Redesigning a nanobody against a Gnk2-homologous domain

The target is a Gnk2-homologous domain of cysteine-rich repeat secretory protein 55 from Arabidopsis thaliana: TGAGLIYFNVANVTEIDPKKFDNELGALFDKIRSEAVLPKNKGLGKGKTKLTPFVTLNGLVQCTRDLSELDCAQCFATAVGSFMTTCHNKKGCRVLYSSCYVRYEFYPF

The starting binder is a 115-residue nanobody (VHH): QVQLQESGGGLVQAGGSLRLSCAVSGITASDAIIYWYRQAPGKQRELVAIIYLYDYPIYADSAKGRFTISRDNTKNTVYLQMDNLKPEDTAVYYCNANVGLKNYWGQGTQVTVSS

Folding the sequences together gives this model.
């Protein structure tokens, strides 16, 4: 919602085709969001994927522990939407809502 | 090219059951996180159920114990089995697929539960 903060790397992705980047970013976040909602993971999902032999995309999603499964799912969906808007084609993005956090970078974190 | 088509709605008496279908084309349903939403007249659209990758389901409180979301990969279709229906379940039901950070919506199917 309007309460979120977005921080992004101003550098544009140049290492791969923008459509391929969108697909890889989407696949990573579909996976780690699916992992985060499993009860054993307590709202945390982390993962990485190679974009090229030399470039790795790193991702994280996290919900606060007080959020219901449904509210966590909704927060993640809203937050990752910024990856295709404000953060589109950027080499890093952090979206901070009061109840969840999503982030990707081209470096481990 | 990606299309979602809901079906299975209708008129049913309270206590009855319906199975909604969301037929998916243009993508593989098992690669998507599929949501069922509903919207009653004059109300905001609300989330009812989600099926995540690896077939993990999440339900709204109003749906727990009565609704079951499932996926049939051979038919590329996601289902919402709705049991013990109540008049307050009356709404247009929509499926939504989120794939690669893109959203796709169906047209909706009307469910009407009479008392």
């Amino acid at each position: 919602t309007g309460a979120g903060l977005i921080y992004f790397n101003v550098a544009n992705v140049t290492e791969i085709d923008p459509k391929k980047f969108d697909n890889e970013l989407g696949a990573l976040f579909d996976k780690i969001r699916s992992e985060a909602v499993l009860p054993k993971n307590k709202g945390l999902g982390k993962g990485k994927t190679k974009l090229t032999p030399f470039v790795t995309l790193n991702g994280l999603v996290q919900c606060t522990r007080d959020l219901s499964e449904l509210d966590c799912a909704q927060c993640f969906a809203t937050a990752v939407g910024s990856f295709m808007t404000t953060c589109h084609n950027k080499k890093g993005c952090r979206v901070l809502y009061s109840s969840c956090y999503v982030r990707y970078e081209f470096y481990p974190f | 090219q990606v299309q979602l088509q809901e079906s299975g709605g209708g008129l049913v008496q309270a206590g009855g059951s319906l199975r909604l279908s969301c037929a998916v084309s243009g993508i593989t349903a098992s690669d998507a996180i599929i949501y069922w939403y509903r919207q009653a007249p004059g109300k905001q659209r609300e989330l009812v159920a989600i099926i995540y990758l690896y077939d993990y389901p999440i339900y709204a409180d109003s749906a727990k114990g009565r609704f079951t979301i499932s996926r049939d990969n051979t038919k590329n279709t996601v289902y919402l089995q709705m049991d013990n229906l109540k008049p307050e379940d009356t709404a247009v039901y929509y499926c939504n697929a989120n794939v690669g950070l893109k959203n796709y919506w169906g047209q909706g199917t009307q469910v009407t539960v009479s008392s």

The site is mostly helical, spanning target residues from Asp22 to Pro39 and from Glu69 to Met84, and mixes charged side chains with hydrophobic ones. The nanobody meets it with all three complementarity-determining regions (CDRs) and framework residue Leu47. Residues are numbered sequentially along each chain, not by an antibody scheme.

Every structure and every effect on binding described here is a computer prediction, not a measurement. Each step makes one edit to the binder and compares it with the baseline, the best design so far.

1. Y52V, in CDR2, is predicted to improve binding. The binder's Tyr52 lies against target Arg33, Ser34, Val37 and Ala73, whereas valine reaches only Ser34 and Val37. Its neighbors adjust: Ile50 now packs against target Leu70, Tyr54 forms a hydrogen bond with target Glu35, Ile33 shifts from target Asp30 to Arg33, and Tyr56 loses its packing on target Val37. The smaller side chain probably lets the loop settle more comfortably on the helices. The edit is kept, and this design becomes the baseline.

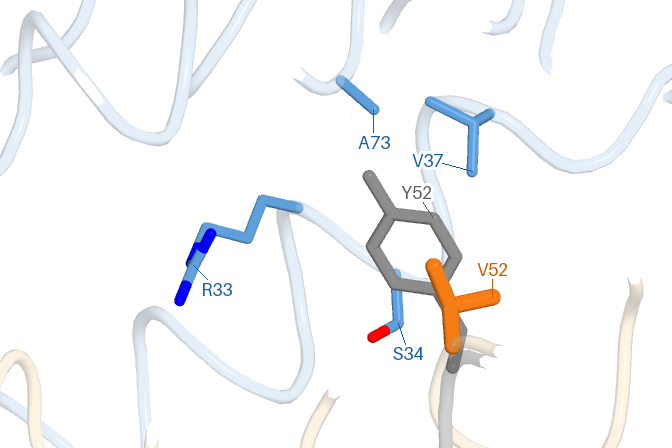
Y52V beside target Arg33, Ser34, Val37 and Ala73, with the old side chain gray, the new one orange and target residues blue, as in all the close-ups. Only one of the repeated predictions is pictured each time, with dashes for its possible hydrogen bonds; the text counts only contacts that most of the models share.

2. With Y35F, in CDR1, predicted binding is about the same. Removing the hydroxyl of binder Tyr35 removes its hydrogen bond to target Arg33, and the remaining ring only grazes target Ala77. That bond appears to contribute little, and the baseline stays as it is.

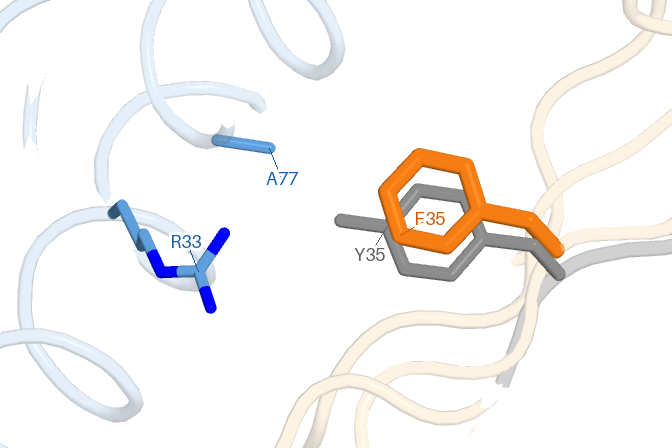
Y35F with target Arg33 and Ala77.

3. Y56F, in CDR2, is expected to reduce affinity. Binder Tyr56 packs against target Leu38, Pro39 and Glu69, and hydrogen-bonds to Glu69. Phenylalanine stays on Leu38 and Pro39 but loses Glu69 altogether. Since the two side chains differ only by a hydroxyl, the link to this carboxylate seems to matter. Tyr56 is retained.

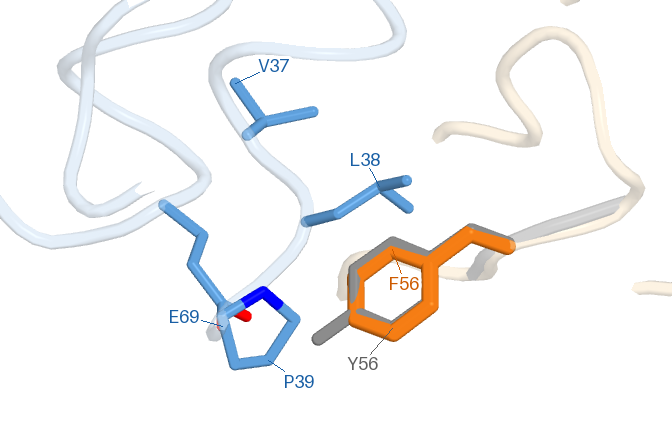
Y56F with target Val37, Leu38, Pro39 and Glu69.

4. Y54R, also in CDR2, leaves predicted binding essentially unchanged. Binder Tyr54 rests on target Ser34 and Glu35, with a hydrogen bond to the latter. Arginine could in principle pair with that glutamate, yet it makes no lasting contact with the target. The tyrosine's contacts therefore look dispensable, but the edit offers no gain and is set aside.

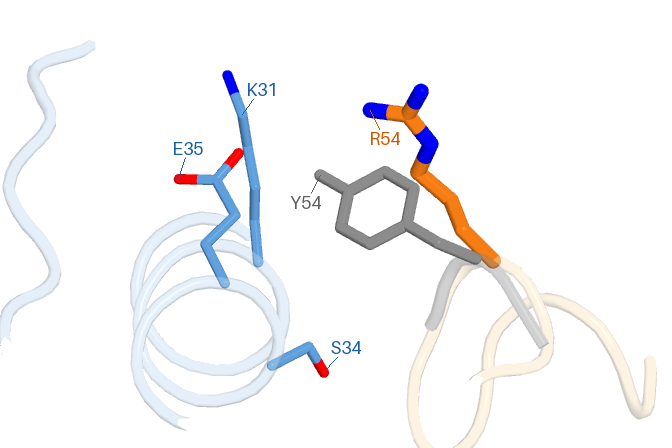
Y54R with target Lys31, Ser34 and Glu35.

5. The CDR2 edit Y59N comes out behind in the prediction. Both tyrosine and asparagine merely brush target Leu70, so the contacts do not explain the loss. The cause may lie within the nanobody itself. The baseline keeps Tyr59.

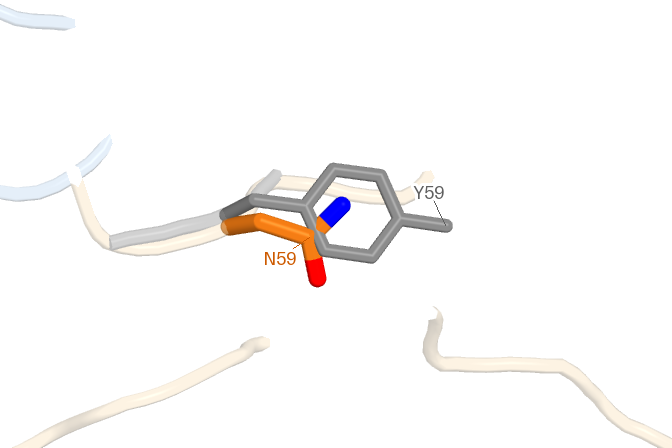
Y59N, with no target residue close enough to be drawn.

6. N98T, in CDR3, has no clear effect on predicted affinity. Binder Asn98 hydrogen-bonds to target Arg33, while threonine makes only glancing contact with Asp30 and Arg33. Binder Leu101 also slips off target Val80. As in step 2, a hydrogen bond to Arg33 can be given up at little apparent cost. The edit is not adopted.

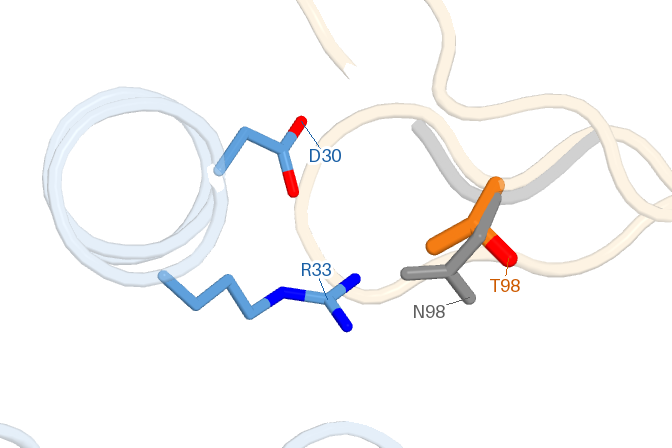
N98T with target Asp30 and Arg33.

7. I33S, in CDR1, finishes level with the baseline in the prediction. The binder's Ile33 packs against the target's Arg33; the small, polar serine gives this up and scarcely reaches target Ser34. Binder Tyr54 loses its packing on Ser34 as well. Hydrophobic bulk seems unnecessary at this position, though removing it brings no benefit, and Ile33 stays.

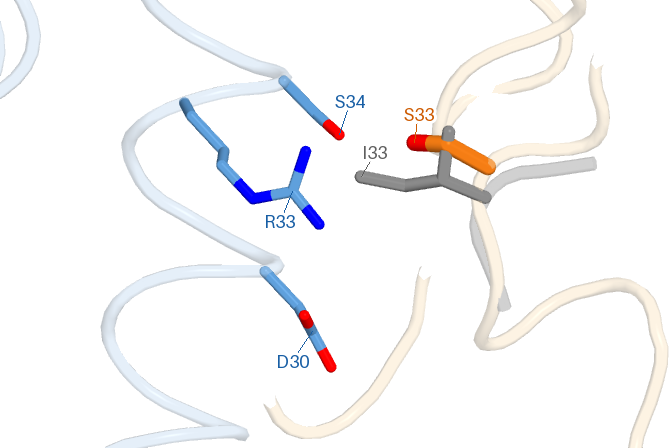
I33S with target Asp30, Arg33 and Ser34.

8. Y54F makes little difference to predicted binding. Phenylalanine keeps the packing on target Ser34 and Glu35 but cannot form the hydrogen bond to Glu35. The same loss of a hydroxyl is costly at binder position 56, so hydrogen bonds that look alike in a model need not be of equal value. The baseline is unchanged.

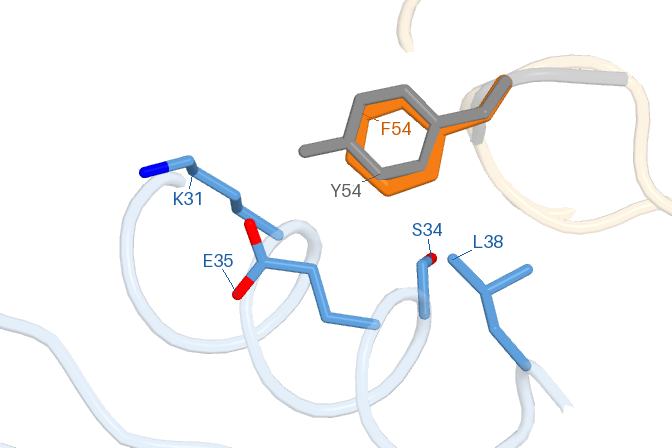
Y54F with target Lys31, Ser34, Glu35 and Leu38.

9. Y59F is expected to bind about as well as the baseline. Like tyrosine, phenylalanine has only marginal contact with target Leu70. Read together with step 5, this suggests that the ring matters and the hydroxyl does not, perhaps because the ring supports the nanobody's own structure. Tyr59 remains.

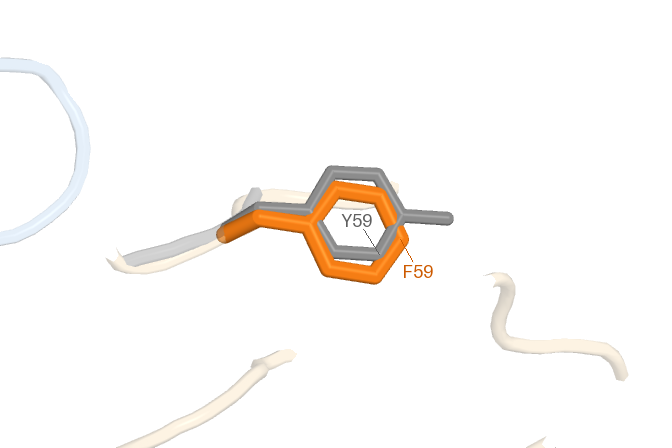
Y59F, with no target residue near enough to appear.

10. With Y56G, predicted binding is much weaker. Glycine removes the whole side chain that packs on target Leu38 and Pro39 and bonds to Glu69, and it may also make CDR2 more flexible. The variant has no reliably predicted position on the target, so its contacts cannot be read. The edit is discarded.

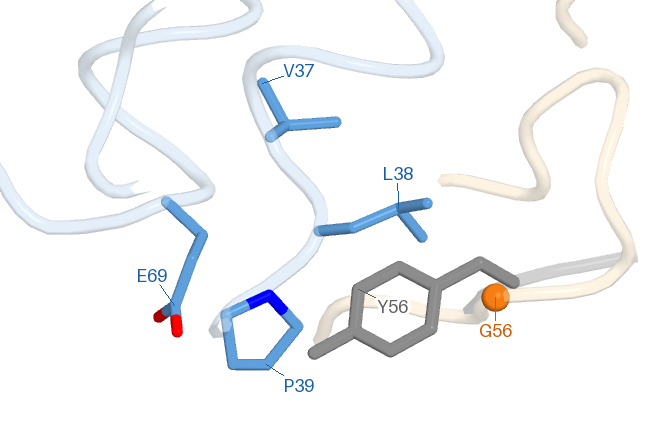
Y56G with target Val37, Leu38, Pro39 and Glu69.

11. Y56I is expected to be a far weaker binder. Isoleucine keeps contact with target Leu38 but loses Pro39 and Glu69. Nearby, binder Tyr54 loses its packing on target Ser34 and Glu35, along with its hydrogen bond. Hydrophobicity alone appears insufficient: a short, branched side chain has neither the reach nor the polar tip of tyrosine. The baseline stands.

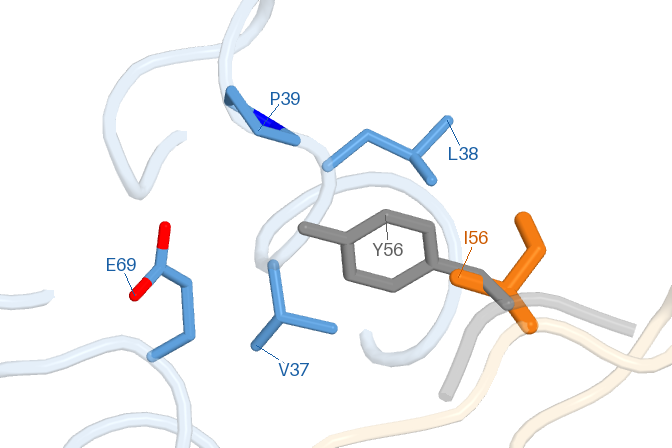
Y56I with target Val37, Leu38, Pro39 and Glu69.

12. I33R is predicted to impair binding severely. The new arginine forms a salt bridge with target Asp30, but it also packs against the target's own Arg33, bringing like charges together. Elsewhere, binder Val52, Tyr54 and Leu101 lose their packing on target Val37, Ser34 and Val80, respectively. Because serine is tolerated here, the likely problem is the added charge and length, which outweigh the salt bridge. The edit is dropped.

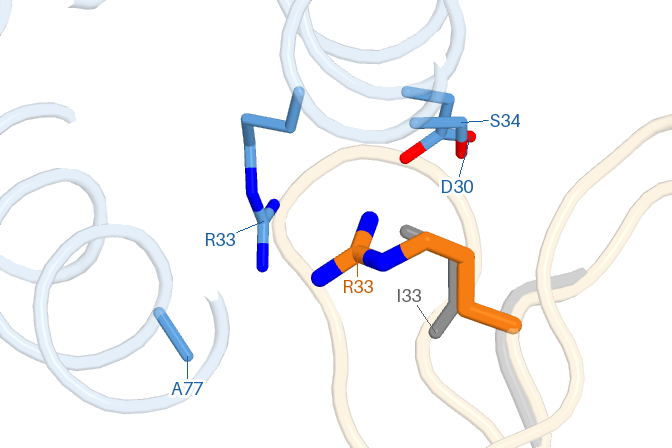
I33R with target Asp30, Arg33, Ser34 and Ala77.

13. I50Y, in CDR2, falls far behind in the prediction. Binder Ile50 packs against target Leu70, and tyrosine keeps that contact while adding Ala73. The contacts alone do not account for the loss. One possibility is that a large, polar-tipped ring fits poorly in a space suited to isoleucine. Ile50 is retained.

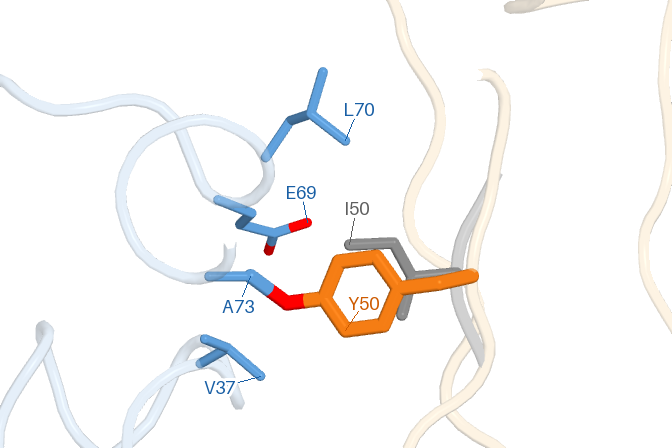
I50Y with target Val37, Glu69, Leu70 and Ala73.

14. Y56A is expected to reduce affinity sharply. Alanine just brushes target Leu38 and reaches neither Pro39 nor Glu69. Among the replacements for binder Tyr56, phenylalanine does the least harm, while glycine, isoleucine and alanine all do much more. This pattern suggests that the ring and the hydroxyl each contribute. The baseline keeps its tyrosine.

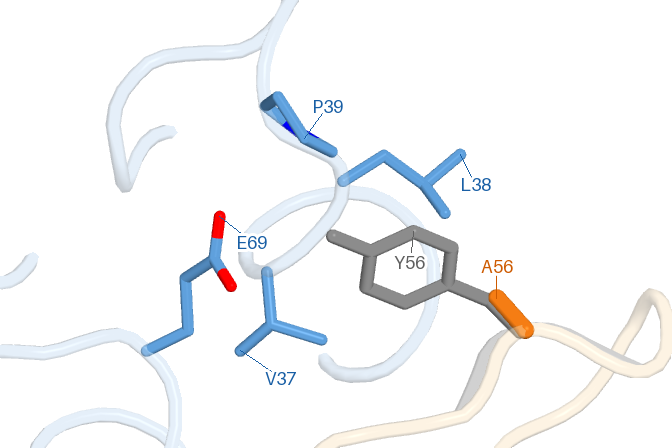
Y56A with target Val37, Leu38, Pro39 and Glu69.

15. L101F, in CDR3, is expected to enhance affinity. In the baseline, binder Leu101 sits against target Gly26, Val80, Phe83 and Met84. Phenylalanine preserves these contacts and extends to Leu25. This patch is nonpolar, and the absence of a side chain at Gly26 leaves room, so a broad, flat ring probably fills it more completely. The edit joins Y52V in the new baseline.

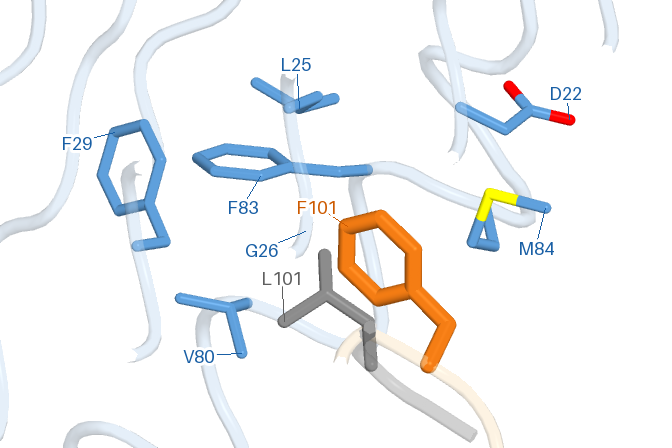
L101F with target Asp22, Leu25, Gly26, Phe29, Val80, Phe83 and Met84.

16. Predicted binding is much weaker with I50D. The isoleucine that packs on target Leu70 gives way to a short, charged side chain, and the variant cannot be placed on the target with confidence. Burying a carboxylate beside a leucine would be costly, which may be the cause. With step 13, this points to a need for a nonpolar side chain of moderate size. The edit is not kept.

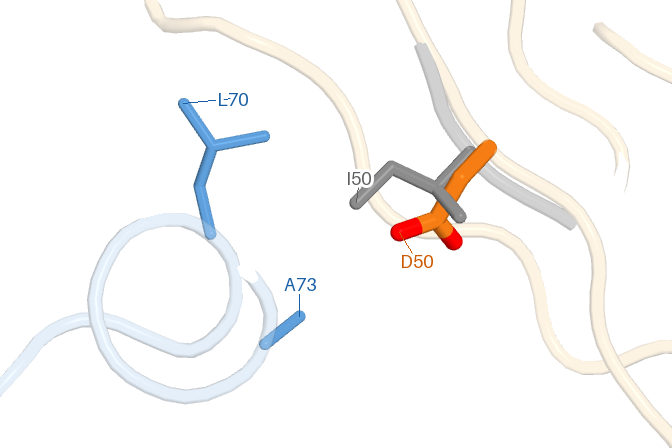
I50D, laid onto the baseline's pose, with target Leu70 and Ala73.

17. F101N is expected to be a much weaker binder. Asparagine still touches target Val80 and Met84 but loses Leu25, Gly26 and Phe83. Binder Leu53 gains packing on target Lys31, which evidently does not compensate. A small polar amide probably leaves the hydrophobic patch poorly covered, consistent with the order of phenylalanine, then leucine, then asparagine at this position. Phe101 stays.

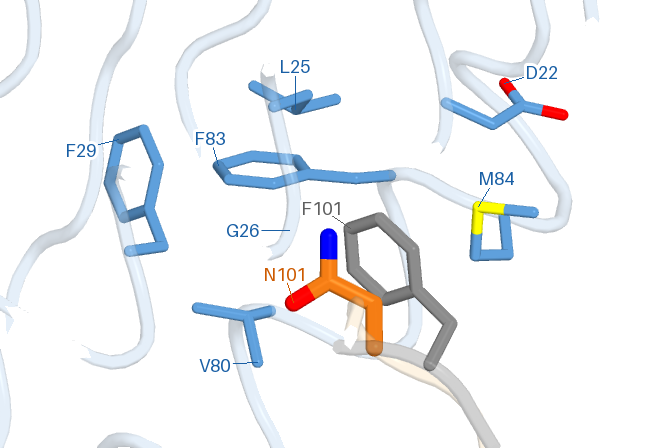
F101N with target Asp22, Leu25, Gly26, Phe29, Val80, Phe83 and Met84.

18. I58F, in CDR2, is predicted to impair binding. Binder Ile58 spans target Val37, Glu69 and Leu70, and phenylalanine loses Leu70. In addition, binder Tyr56 loses both its packing and its hydrogen bond with Glu69. The larger ring seems to disturb the same link whose loss accompanies the decline in step 3. The baseline is unchanged.

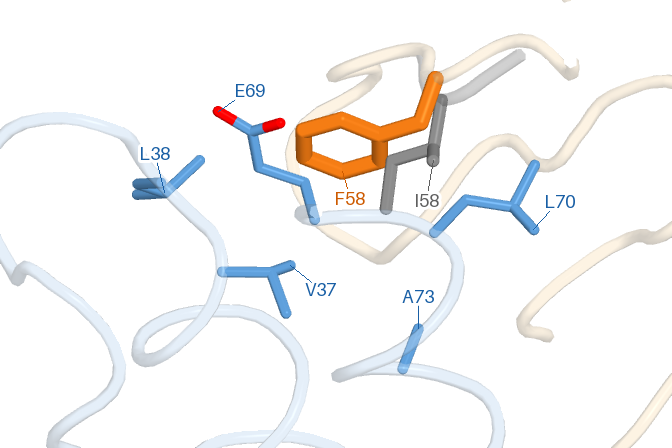
I58F with target Val37, Leu38, Glu69, Leu70 and Ala73.

19. I58T comes out far behind in the prediction. Threonine packs on target Glu69 and Leu70 and even adds a hydrogen bond to the Leu70 backbone, but it no longer reaches Val37. The new bond apparently cannot repay the lost nonpolar packing. Isoleucine may do better than either replacement because it touches both Val37 and Leu70. Ile58 is retained.

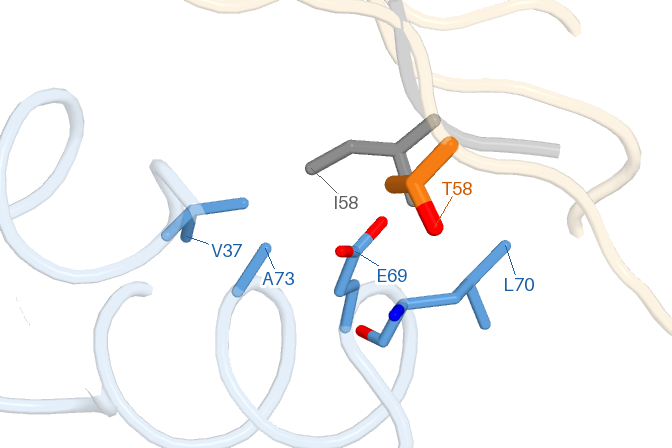
I58T with target Val37, Glu69, Leu70 and Ala73.

The best design overall is the one from step 15, carrying Y52V and L101F. Its interface is modelled with confidence, and its predicted binding is much stronger than that of the starting nanobody.

Its sequence is: QVQLQESGGGLVQAGGSLRLSCAVSGITASDAIIYWYRQAPGKQRELVAIIVLYDYPIYADSAKGRFTISRDNTKNTVYLQMDNLKPEDTAVYYCNANVGFKNYWGQGTQVTVSS

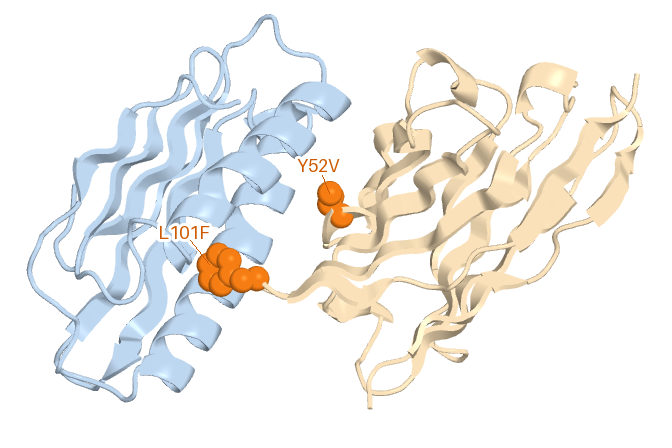
The whole final complex, with the target pale blue, the binder pale orange and the side chains that differ from the start shown as orange spheres.

The predictions favor a binder that covers two largely nonpolar areas of this target with well-fitted side chains. The patch formed by target Leu25, Gly26, Val80, Phe83 and Met84 calls for a large hydrophobic residue at binder position 101, with phenylalanine the best of those tried. Around target Val37 and Leu70, compact aliphatic residues are preferred: isoleucine at binder positions 50 and 58, and valine at 52. At the edge of this area, binder position 56 favors tyrosine, whose ring lies on target Leu38 and Pro39 while its hydroxyl bonds to Glu69.

Binder Leu47 packs on target Leu70 and Gln74, and the backbones of binder Leu53 and Gly100 hydrogen-bond to target Ser34 and Asp30, respectively, but these positions are untested. Binder positions 35, 54 and 98 can each give up a hydrogen bond with little predicted change, although only one at a time is examined. Position 33 accepts serine, and position 59 appears to need an aromatic ring despite hardly touching the target.

The predictions argue against aromatic bulk at binder positions 50, 52 and 58, against small polar or charged residues at 50, 58 and 101, against trimming Tyr56, and against an arginine at binder position 33 beside the target's Arg33. On this surface, they favor close nonpolar fit over an added salt bridge or hydrogen bond gained at the expense of packing.